This site asks a binder to do two things at once: cover a greasy surface, and satisfy the charges scattered among it. The target is a DUF4398 domain-containing protein from unclassified Deltaproteobacteria, and the sequence shown may be only one domain of it.

Target sequence: MSVEGHRPFHVYWGGALLVVLLLSCTTQRETARGPAGPSTPEEQVAAVKEAVEKAIVAETWPRAEAGLDALRLIEPDVDAHQTRLRWVKRRRAVAEVFQEVEGLLESGAWLAARTRLETLKDRELDPEDEVERERLLLRVEEVKAPEW

The binder is a nanobody, a single antibody domain that grips mainly through three loops, CDR1 to CDR3. Its residues are numbered sequentially along the chain.

Starting binder: QVQLVESGGGSVQAGGSLRLSCAASGNTFRPFSMGWFRQGPGKEREGVASINTIDGTTYYTDSVKGRFTISQDNAKNTIYLQMNSLKPEDTAMYFCAGRRGSLWGPLKPESADYWGRGTQVTVSS

The two are predicted to dock like this:
Amino acid sequence: MSVEGHRPFHVYWGGALLVVLLLSCTTQRETARGPAGPSTPEEQVAAVKEAVEKAIVAETWPRAEAGLDALRLIEPDVDAHQTRLRWVKRRRAVAEVFQEVEGLLESGAWLAARTRLETLKDRELDPEDEVERERLLLRVEEVKAPEW
Amino acid sequence: QVQLVESGGGSVQAGGSLRLSCAASGNTFRPFSMGWFRQGPGKEREGVASINTIDGTTYYTDSVKGRFTISQDNAKNTIYLQMNSLKPEDTAMYFCAGRRGSLWGPLKPESADYWGRGTQVTVSS
């Protein structure tokens, strides 16, 4: 049990024996709970942050929005939460247009689909959304001219 | 998948300036975190600067604060590193890096998913 080091650095100088403690920068009172899930406010915030990151990667925008809404309330001093929320809301709105267009194309309504896509014409889209817009425009032409 | 292409490296005298660019290309999602790393002769690779591409939050290593500025142009999927007041110690191969799923904190080398081939920066006395 040769730990003295409650030091801010773990093993700093080869002269230390490694110690001690075990008292690595530990939260010494956190022993009995086990890993049943987030139990502290800090752990709860971290879990929400991870869920938001996963939702954004998966493009499940309503979940991302809900998580960022929660973070904004829990950590109101973190400006990044509001900026990310605005970005998520923009991505969600565009995704809803794309979902509507998909349904119109499946029903053969190419003119309505094209008209809806044109509402995005003057928007500054994120690169991923610009790619999807172009893909859907090509599908409009395919539905419009089925004998080709 | 994302390709990263650096440009703007070269030779300059101490006190000079250079601007590096890193263009991200591909048909998939842009990285949420992008940044610059450097590796000098005989040294380990170190982080220089990174940026969150969604909210613009920037991070710098202490040795470049006040001299280097990272920025982005989302319309071009490009980040930049403006390097002012260059010192011989800044001589290194500079690498662009990115990660899709890293939203909080600076970009770490072990977390990067994409790397550029690097561009040489040489600062002479």

The target's site is mostly helical. Val52, Ile56, Val57, Leu68, Leu71 and Trp87 offer nonpolar surface, Glu53, Glu59, Asp126 and Glu128 carry negative charge, and Lys49 and Arg84 carry positive charge. A good binder must bury the first group without leaving the others unpaired.

Each trial makes one or more substitutions in the baseline, the best design so far. All the structures and binding outcomes here are computed; none has been measured.

## Trial 1: p.Arg99Gly

With p.Arg99Gly, the binder is predicted to bind the target more tightly. Position 99 is in CDR3, and neither the old arginine nor the new glycine holds any lasting contact with the target. The modelled gains are nearby: the backbone of binder Leu103 adds a hydrogen bond to the target's Glu53, and binder Trp104 reaches the target's Leu68. Losing a bulky, charged side chain may let the loop settle better, though the contacts do not prove it. Glycine joins the baseline.

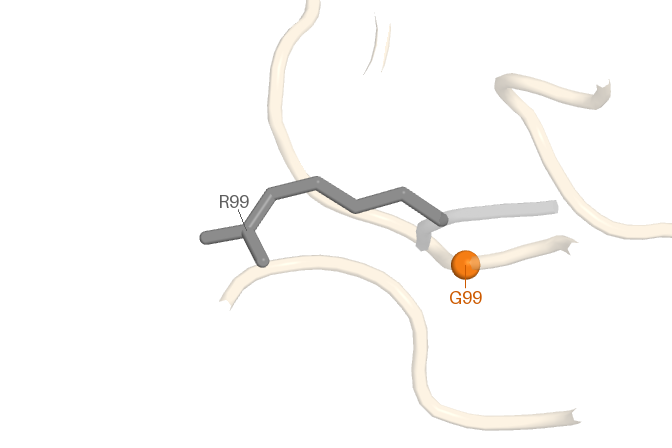
Close-up of p.Arg99Gly, with the old side chain gray and the new one orange; no target residue, which would be blue, is close enough to be drawn. Throughout, dashed lines are the polar contacts of just the one model drawn; the text follows the consensus of the predictions, so the two can differ.

## Trial 2: p.Gly101Arg

Predicted binding after p.Gly101Arg is much weaker. In CDR3, Gly101 only grazes the target's Glu53, while the new arginine lies against the target's Val57. Nearby, binder Arg100 loses its salt bridge with the target's Glu59, Ser102 loses a backbone hydrogen bond to Glu53, and Leu103 trades Ile56 for Arg84. A charged side chain is probably a poor match for nonpolar Val57. Glycine stays at 101.

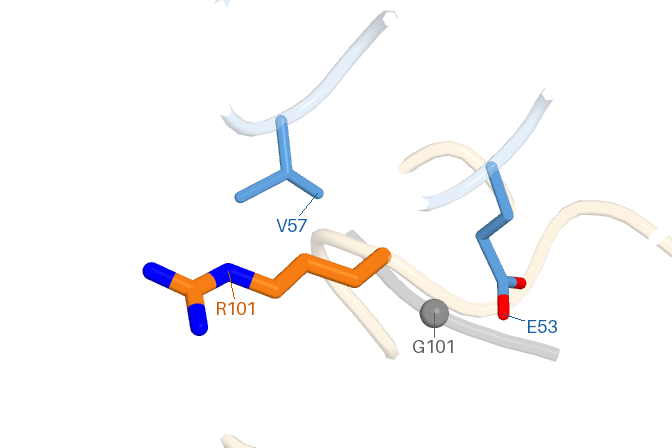
Close-up of p.Gly101Arg beside the target's Glu53 and Val57.

## Trial 3: p.Phe29Val and p.Ile54Ser

Together, p.Phe29Val and p.Ile54Ser leave the binder's predicted hold on the target looser than the baseline's. In CDR1, Phe29 rests on the target's Glu128, whereas Val29 rests on Glu124. In CDR2, Ile54 covers the target's Arg84 and Trp87, whereas Ser54 merely brushes Ala80 and Arg84. The salt bridges from binder Arg30 to Asp126 and from Arg100 to Glu59 also disappear. Smaller side chains probably cover less surface, but the two effects cannot be separated. Neither substitution is kept.

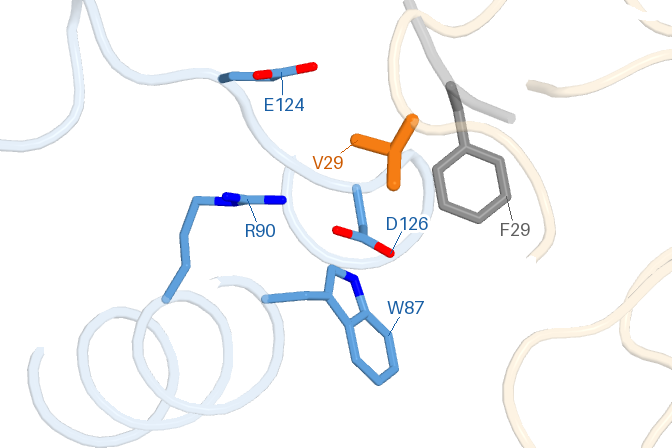
Close-up of p.Phe29Val, with the old binder laid onto the new pose, near the target's Trp87, Arg90, Glu124 and Asp126.

## Trial 4: p.Asn52Arg and p.Leu103Val

With p.Asn52Arg and p.Leu103Val introduced, the predicted affinity of the binder for the target falls sharply. In CDR2, Asn52 touches the target's Arg84 lightly. In CDR3, the backbone of Leu103 hydrogen-bonds to the target's Glu53 and Arg84, and the residue also lies against Glu53 and Ile56. The model gives no trustworthy placement for the new pair, so their contacts cannot be read. Arginine at 52 may repel the target's like-charged Arg84, but the share of each substitution is unknown. The baseline is unchanged.

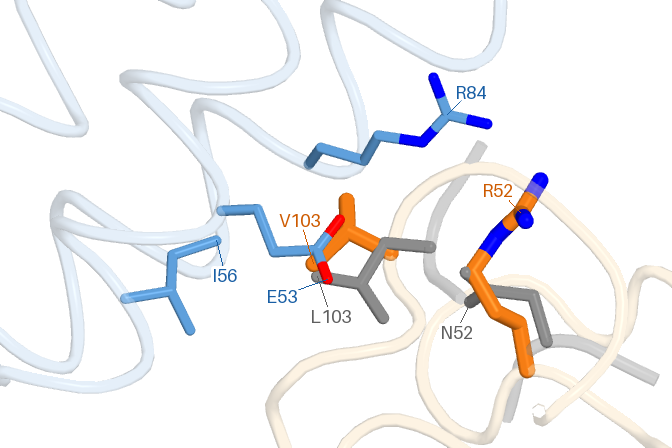
Close-up of p.Leu103Val and p.Asn52Arg, with the target's Glu53, Ile56 and Arg84.

## Trial 5: p.Ile54Asp and p.Leu103Tyr

Let's talk about p.Ile54Asp with p.Leu103Tyr. The pair is predicted to hurt binding to the target badly. It replaces the CDR2 isoleucine that covers the target's Arg84 and Trp87, and the CDR3 leucine that engages Glu53, Ile56 and Arg84. Again the modelled pose is too uncertain to show what the new residues touch. A charged aspartate is probably a poor substitute for isoleucine against Trp87, but tyrosine's part remains unresolved. Both substitutions are dropped.

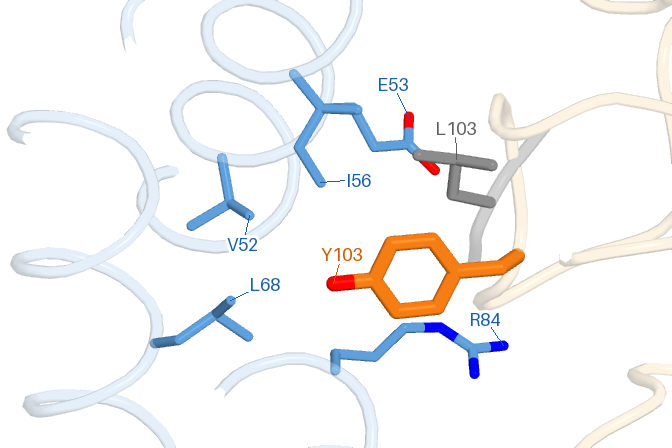
Close-up of p.Leu103Tyr, with the target's Val52, Glu53, Ile56, Leu68 and Arg84.

## Trial 6: p.Thr28Ser

With p.Thr28Ser, the binder is predicted to bind the target about as tightly. Thr28, in CDR1, rests against the target's Val131. Serine makes only light contact with Val131, Pro127 and Glu128, while binder Asp55 gains a contact with the target's Ala80. Serine is much like threonine, only slightly smaller, which may be why little changes. Threonine remains in the baseline.

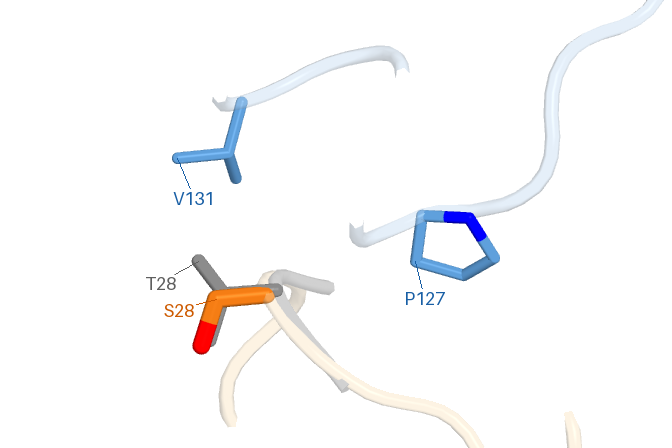
Close-up of p.Thr28Ser, with the target's Pro127 and Val131.

## Trial 7: p.Asn27Arg

Predicted binding after p.Asn27Arg is about the same. Asn27, in CDR1, lightly touches the target's Pro127, and arginine does likewise while also brushing Val131. The added positive charge finds no salt bridge in the model, which may explain why it brings no benefit. Asparagine stays.

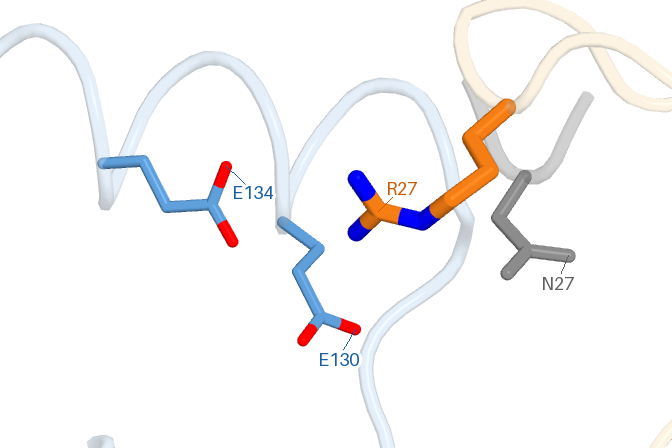
Close-up of p.Asn27Arg, with the target's Glu130 and Glu134.

## Trial 8: p.Thr28Gly and p.Arg100Gly

Together, p.Thr28Gly and p.Arg100Gly leave the binder's predicted hold on the target far looser than the baseline's. Gly28, in CDR1, only skims the target's Glu128 and Val131. In CDR3, Arg100 gives up its salt bridge with the target's Glu59, and Gly100 just grazes Glu53. Binder Phe29, Ser102 and Leu103 also lose contacts. Removing the positive charge opposite Glu59 is a likely cost, but this trial cannot divide the blame. Neither glycine is kept.

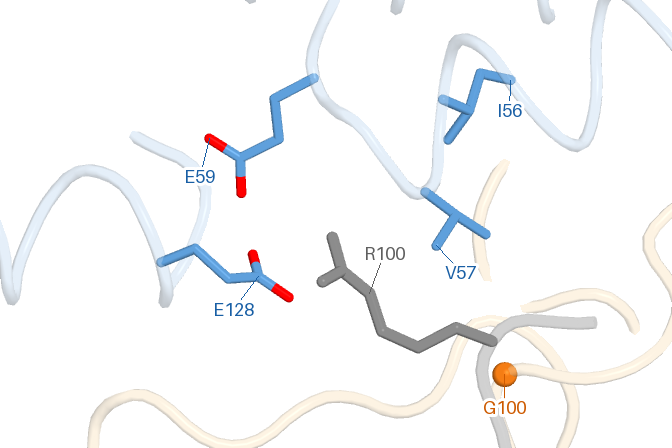
Close-up of p.Arg100Gly, with the target's Ile56, Val57, Glu59 and Glu128.

## Trial 9: p.Phe32Tyr and p.Arg100Tyr

With p.Phe32Tyr and p.Arg100Tyr introduced, the predicted affinity of the binder for the target falls. In CDR1, Tyr32 keeps Phe32's contacts with the target's Ile56 and Trp87. In CDR3, Tyr100 only skims Val57, and the salt bridge from Arg100 to Glu59 is gone. Neutral tyrosine cannot replace that charge pairing, a plausible reason for the loss, though the pair is tested only together. The baseline stands.

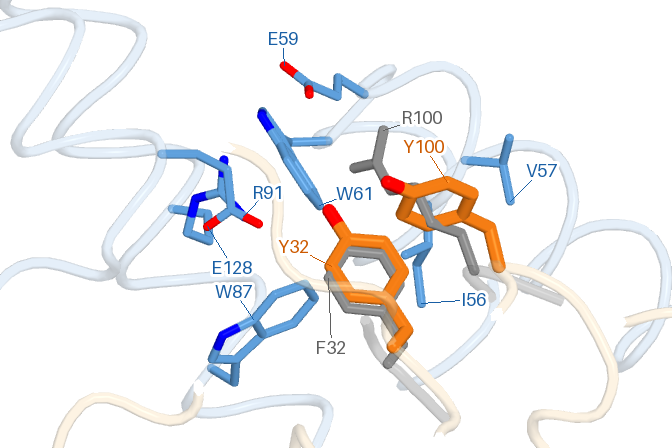
Close-up of p.Phe32Tyr and p.Arg100Tyr, with the target's Ile56, Val57, Glu59, Trp61, Trp87, Arg91 and Glu128.

## Trial 10: p.Thr28Ser and p.Leu103Val

Let's talk about p.Thr28Ser with p.Leu103Val. The pair is predicted to hurt binding to the target. Ser28 still meets the target's Val131 and adds a backbone-to-backbone hydrogen bond with Glu128. In CDR3, Val103 keeps its contacts with Glu53 and Ile56 and its backbone bond to Arg84, but loses the one to Glu53, as does binder Ser102. Since p.Thr28Ser alone changes little in the predictions, suspicion falls on the smaller valine. Neither substitution is kept.

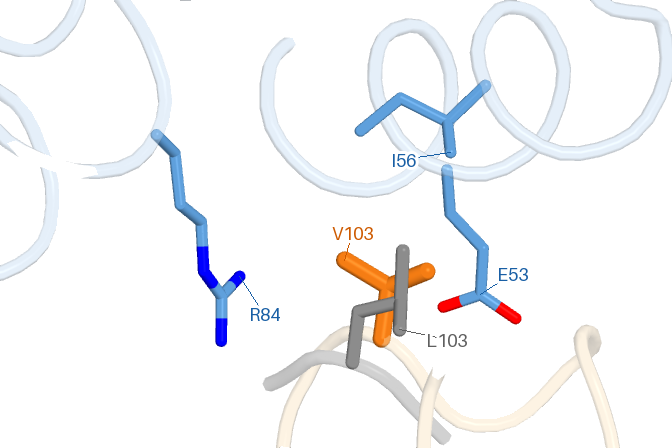
Close-up of p.Leu103Val, with the target's Glu53, Ile56 and Arg84.

## Trial 11: p.Asp55Trp and p.Gly101Thr

With p.Asp55Trp and p.Gly101Thr, the binder is predicted to bind the target far less tightly. Asp55, in CDR2, forms a salt bridge with the target's Arg84 and touches Thr83. Trp55 lies against Arg84 and Trp87 instead, while Thr101, in CDR3, still only grazes Glu53. The whole pose shifts, and binder Arg100 loses its salt bridge with Glu59. Tryptophan has no negative charge to pair with Arg84, a probable handicap, but the effects remain entangled. Both substitutions are dropped.

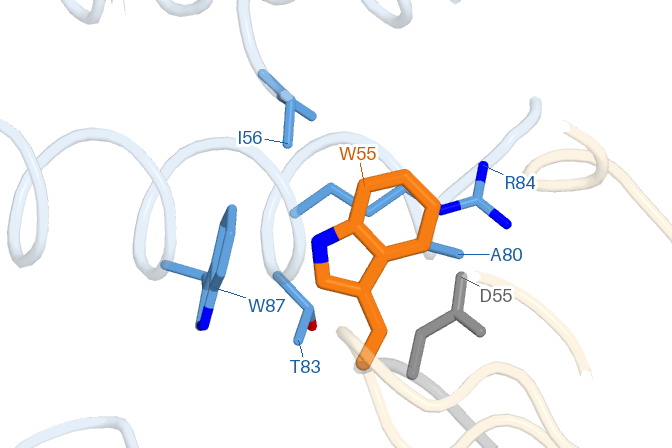
Close-up of p.Asp55Trp, with the target's Ile56, Ala80, Thr83, Arg84 and Trp87.

## Trial 12: p.Arg100Gly

Predicted binding after p.Arg100Gly is much weaker. This isolates the CDR3 change from trial 8. The salt bridge with the target's Glu59 goes, and glycine only skims Glu53 and Val57. Binder Phe32 also leaves the target's Trp87, and Trp104 leaves Leu68. The lost charge pairing probably contributes, and glycine at 100 is costly even with Thr28 in place. Arginine stays.

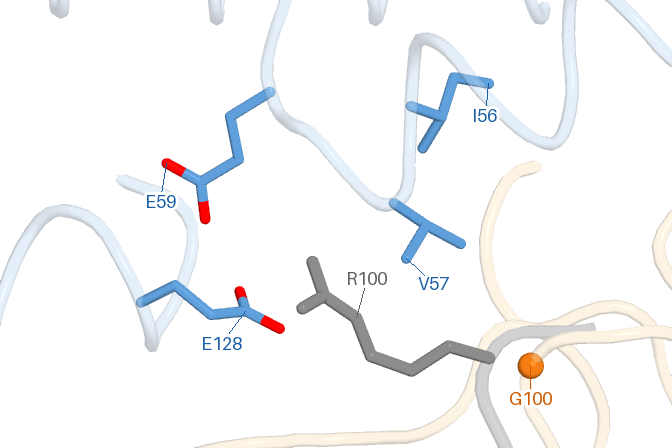
Close-up of p.Arg100Gly made alone, with the target's Ile56, Val57, Glu59 and Glu128.

## Trial 13: p.Ile54Val

The predictions have p.Ile54Val leaving the hold of the binder on the target far looser than the baseline's. Yet both residues, in CDR2, lie against the target's Arg84 and Trp87. Valine is slightly smaller and may fill the space less well, but the contacts do not explain so large a drop. Isoleucine stays.

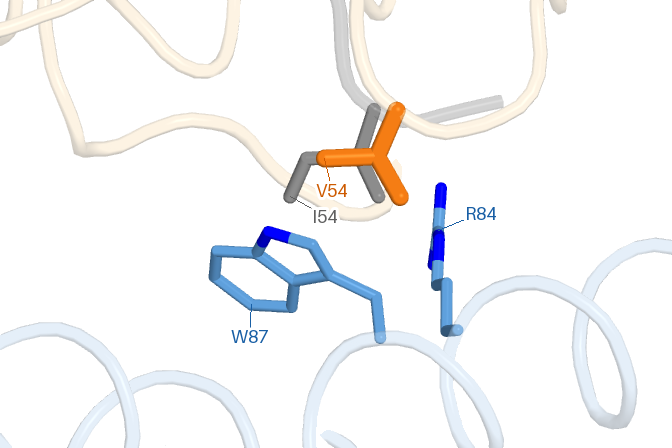
Close-up of p.Ile54Val, with the target's Arg84 and Trp87.

## Trial 14: p.Arg100Glu

With p.Arg100Glu introduced, the predicted affinity of the binder for the target falls sharply. In CDR3, the salt bridge with the target's Glu59 is lost, and the new glutamate merely brushes Val57. Binder Phe29, Leu103 and Trp104 each lose a contact too. Negative charge near the target's acidic residues probably repels where arginine attracts. The baseline keeps arginine.

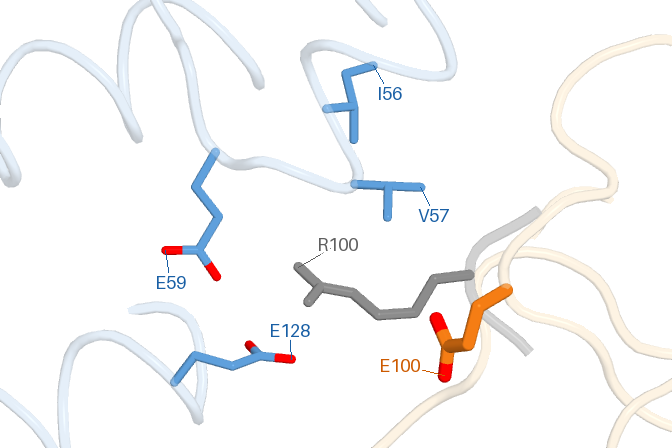
Close-up of p.Arg100Glu, with the target's Ile56, Val57, Glu59 and Glu128.

## Trial 15: p.Trp104Phe and p.Lys108Ser

Let's talk about p.Trp104Phe with p.Lys108Ser. The pair is predicted to help binding to the target. Both positions are in CDR3. The side chain of Trp104 hydrogen-bonds to the backbone of the target's Lys49 and lies against Lys49, Val52, Leu68, Leu71, His81 and Arg84. Phe104 loses the hydrogen bond but keeps all those neighbors and adds Glu53. Position 108 lacks lasting target contact before and after. The smaller aromatic ring may fit better, though the salt bridge from Arg100 to Glu59 is lost and the pair is not separated. Both substitutions are carried forward.

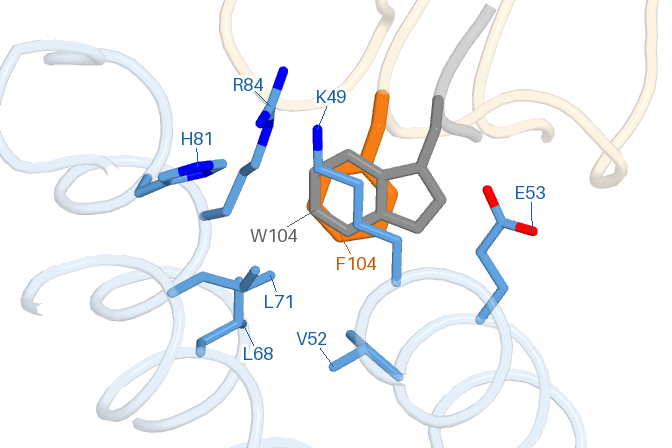
Close-up of p.Trp104Phe, with the target's Lys49, Val52, Glu53, Leu68, Leu71, His81 and Arg84.

## Trial 16: p.Pro31Tyr and p.Leu103Phe

With p.Pro31Tyr and p.Leu103Phe, the binder is predicted to bind the target more tightly. Position 31, in CDR1, has no lasting contact with the target either way. In CDR3, Phe103 keeps Leu103's contact with the target's Glu53 and its backbone hydrogen bond there, and adds Ile56, Arg84 and Trp87. Binder Phe32 also regains Trp87. The larger aromatic side chain probably covers more nonpolar surface, but tyrosine's share is unknown. Both join the baseline.

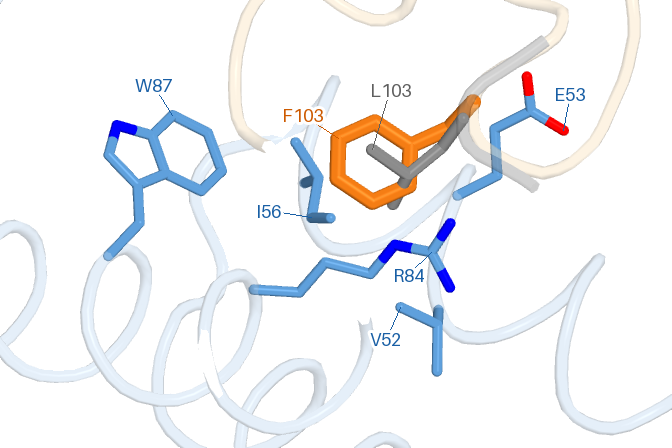
Close-up of p.Leu103Phe, with the target's Val52, Glu53, Ile56, Arg84 and Trp87.

## Trial 17: p.Gly101Arg and p.Ser111Asp

Predicted binding after p.Gly101Arg and p.Ser111Asp is stronger. Both positions are in CDR3. Arg101 now forms a salt bridge with the target's Glu53, where glycine only grazed it, while position 111 holds no lasting contact before or after. Pairing opposite charges is a likely benefit. In trial 2 the same arginine sits against Val57 instead; whether the altered baseline or Asp111 makes the difference is untested. Both substitutions are carried forward.

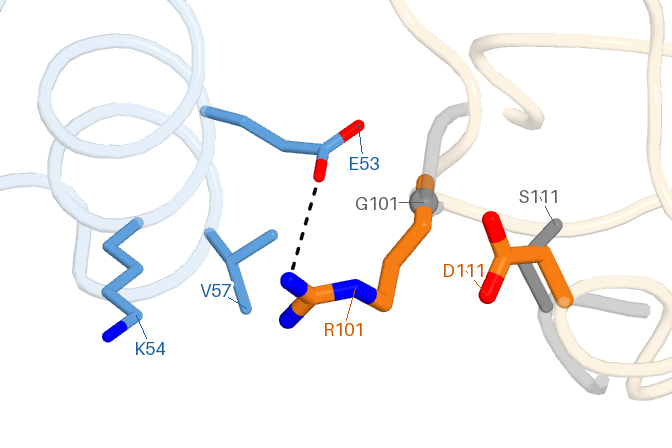
Close-up of p.Gly101Arg and p.Ser111Asp, with the target's Glu53, Lys54 and Val57.

## Trial 18: p.Arg30Tyr and p.Asp55Asn

Together, p.Arg30Tyr and p.Asp55Asn leave the binder's predicted hold on the target far looser than the baseline's. In CDR1, Arg30 forms a salt bridge with the target's Asp126, touches Pro127 and makes a backbone hydrogen bond to Glu128. In CDR2, Asp55 forms a salt bridge with Arg84 and touches Ala80 and Thr83. The new pose is too uncertain to read. Both replacements are neutral, so neither can restore a salt bridge, which probably matters. The baseline is unchanged.

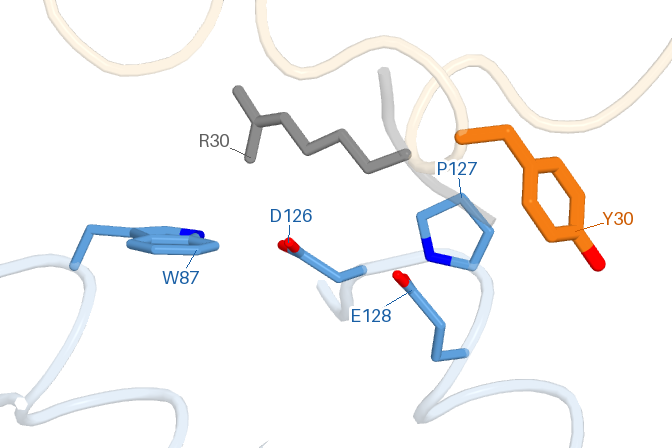
Close-up of p.Arg30Tyr, with the variant laid onto the earlier design's pose, near the target's Trp87, Asp126, Pro127 and Glu128.

## The best design

The overall best is the design from trial 17, predicted to bind far more strongly than the starting binder. It combines p.Pro31Tyr, p.Arg99Gly, p.Gly101Arg, p.Leu103Phe, p.Trp104Phe, p.Lys108Ser and p.Ser111Asp. In its modelled pose, Arg100 pairs with the target's Glu128 rather than Glu59.

Final binder: QVQLVESGGGSVQAGGSLRLSCAASGNTFRYFSMGWFRQGPGKEREGVASINTIDGTTYYTDSVKGRFTISQDNAKNTIYLQMNSLKPEDTAMYFCAGGRRSFFGPLSPEDADYWGRGTQVTVSS

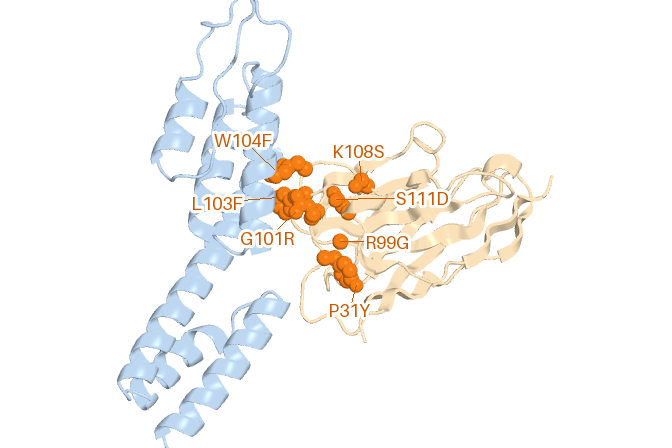
The whole final complex, with the target pale blue, the binder pale orange, and the side chains that differ from the start shown as orange spheres.

## What this target wants from a binder

The predictions favor a greasy core framed by matched charges. In CDR3, they favor phenylalanine at 103 and 104, against the target's nonpolar residues and the neighboring Arg84, though each arrived with a partner substitution. Valine at 103 looks unfavorable. In CDR1, Phe32 covers Ile56 and Trp87; its tyrosine version keeps those contacts but is tested only alongside a change at 100. In CDR2, isoleucine at 54 is best kept: even valine is predicted to be costly, for reasons the contacts do not reveal.

Arginine is the clearest charged preference, at position 100. Glycine and glutamate there are each predicted to do serious harm alone, although its acidic partner can change. Arg30 facing Asp126 and Asp55 facing Arg84 also look worth keeping, but their replacements are tested only in combinations. Arginine at 101 depends on context: it is favored when it meets Glu53, and not when it lies against Val57.

Positions 27 and 28 tolerate the single changes tried, so they offer little leverage. Glycine at 99 is favored without touching the target, a reminder that a loop residue can matter indirectly. Above all, the predictions advise against removing charges that have partners, shrinking the greasy contacts, or judging a substitution apart from the baseline around it.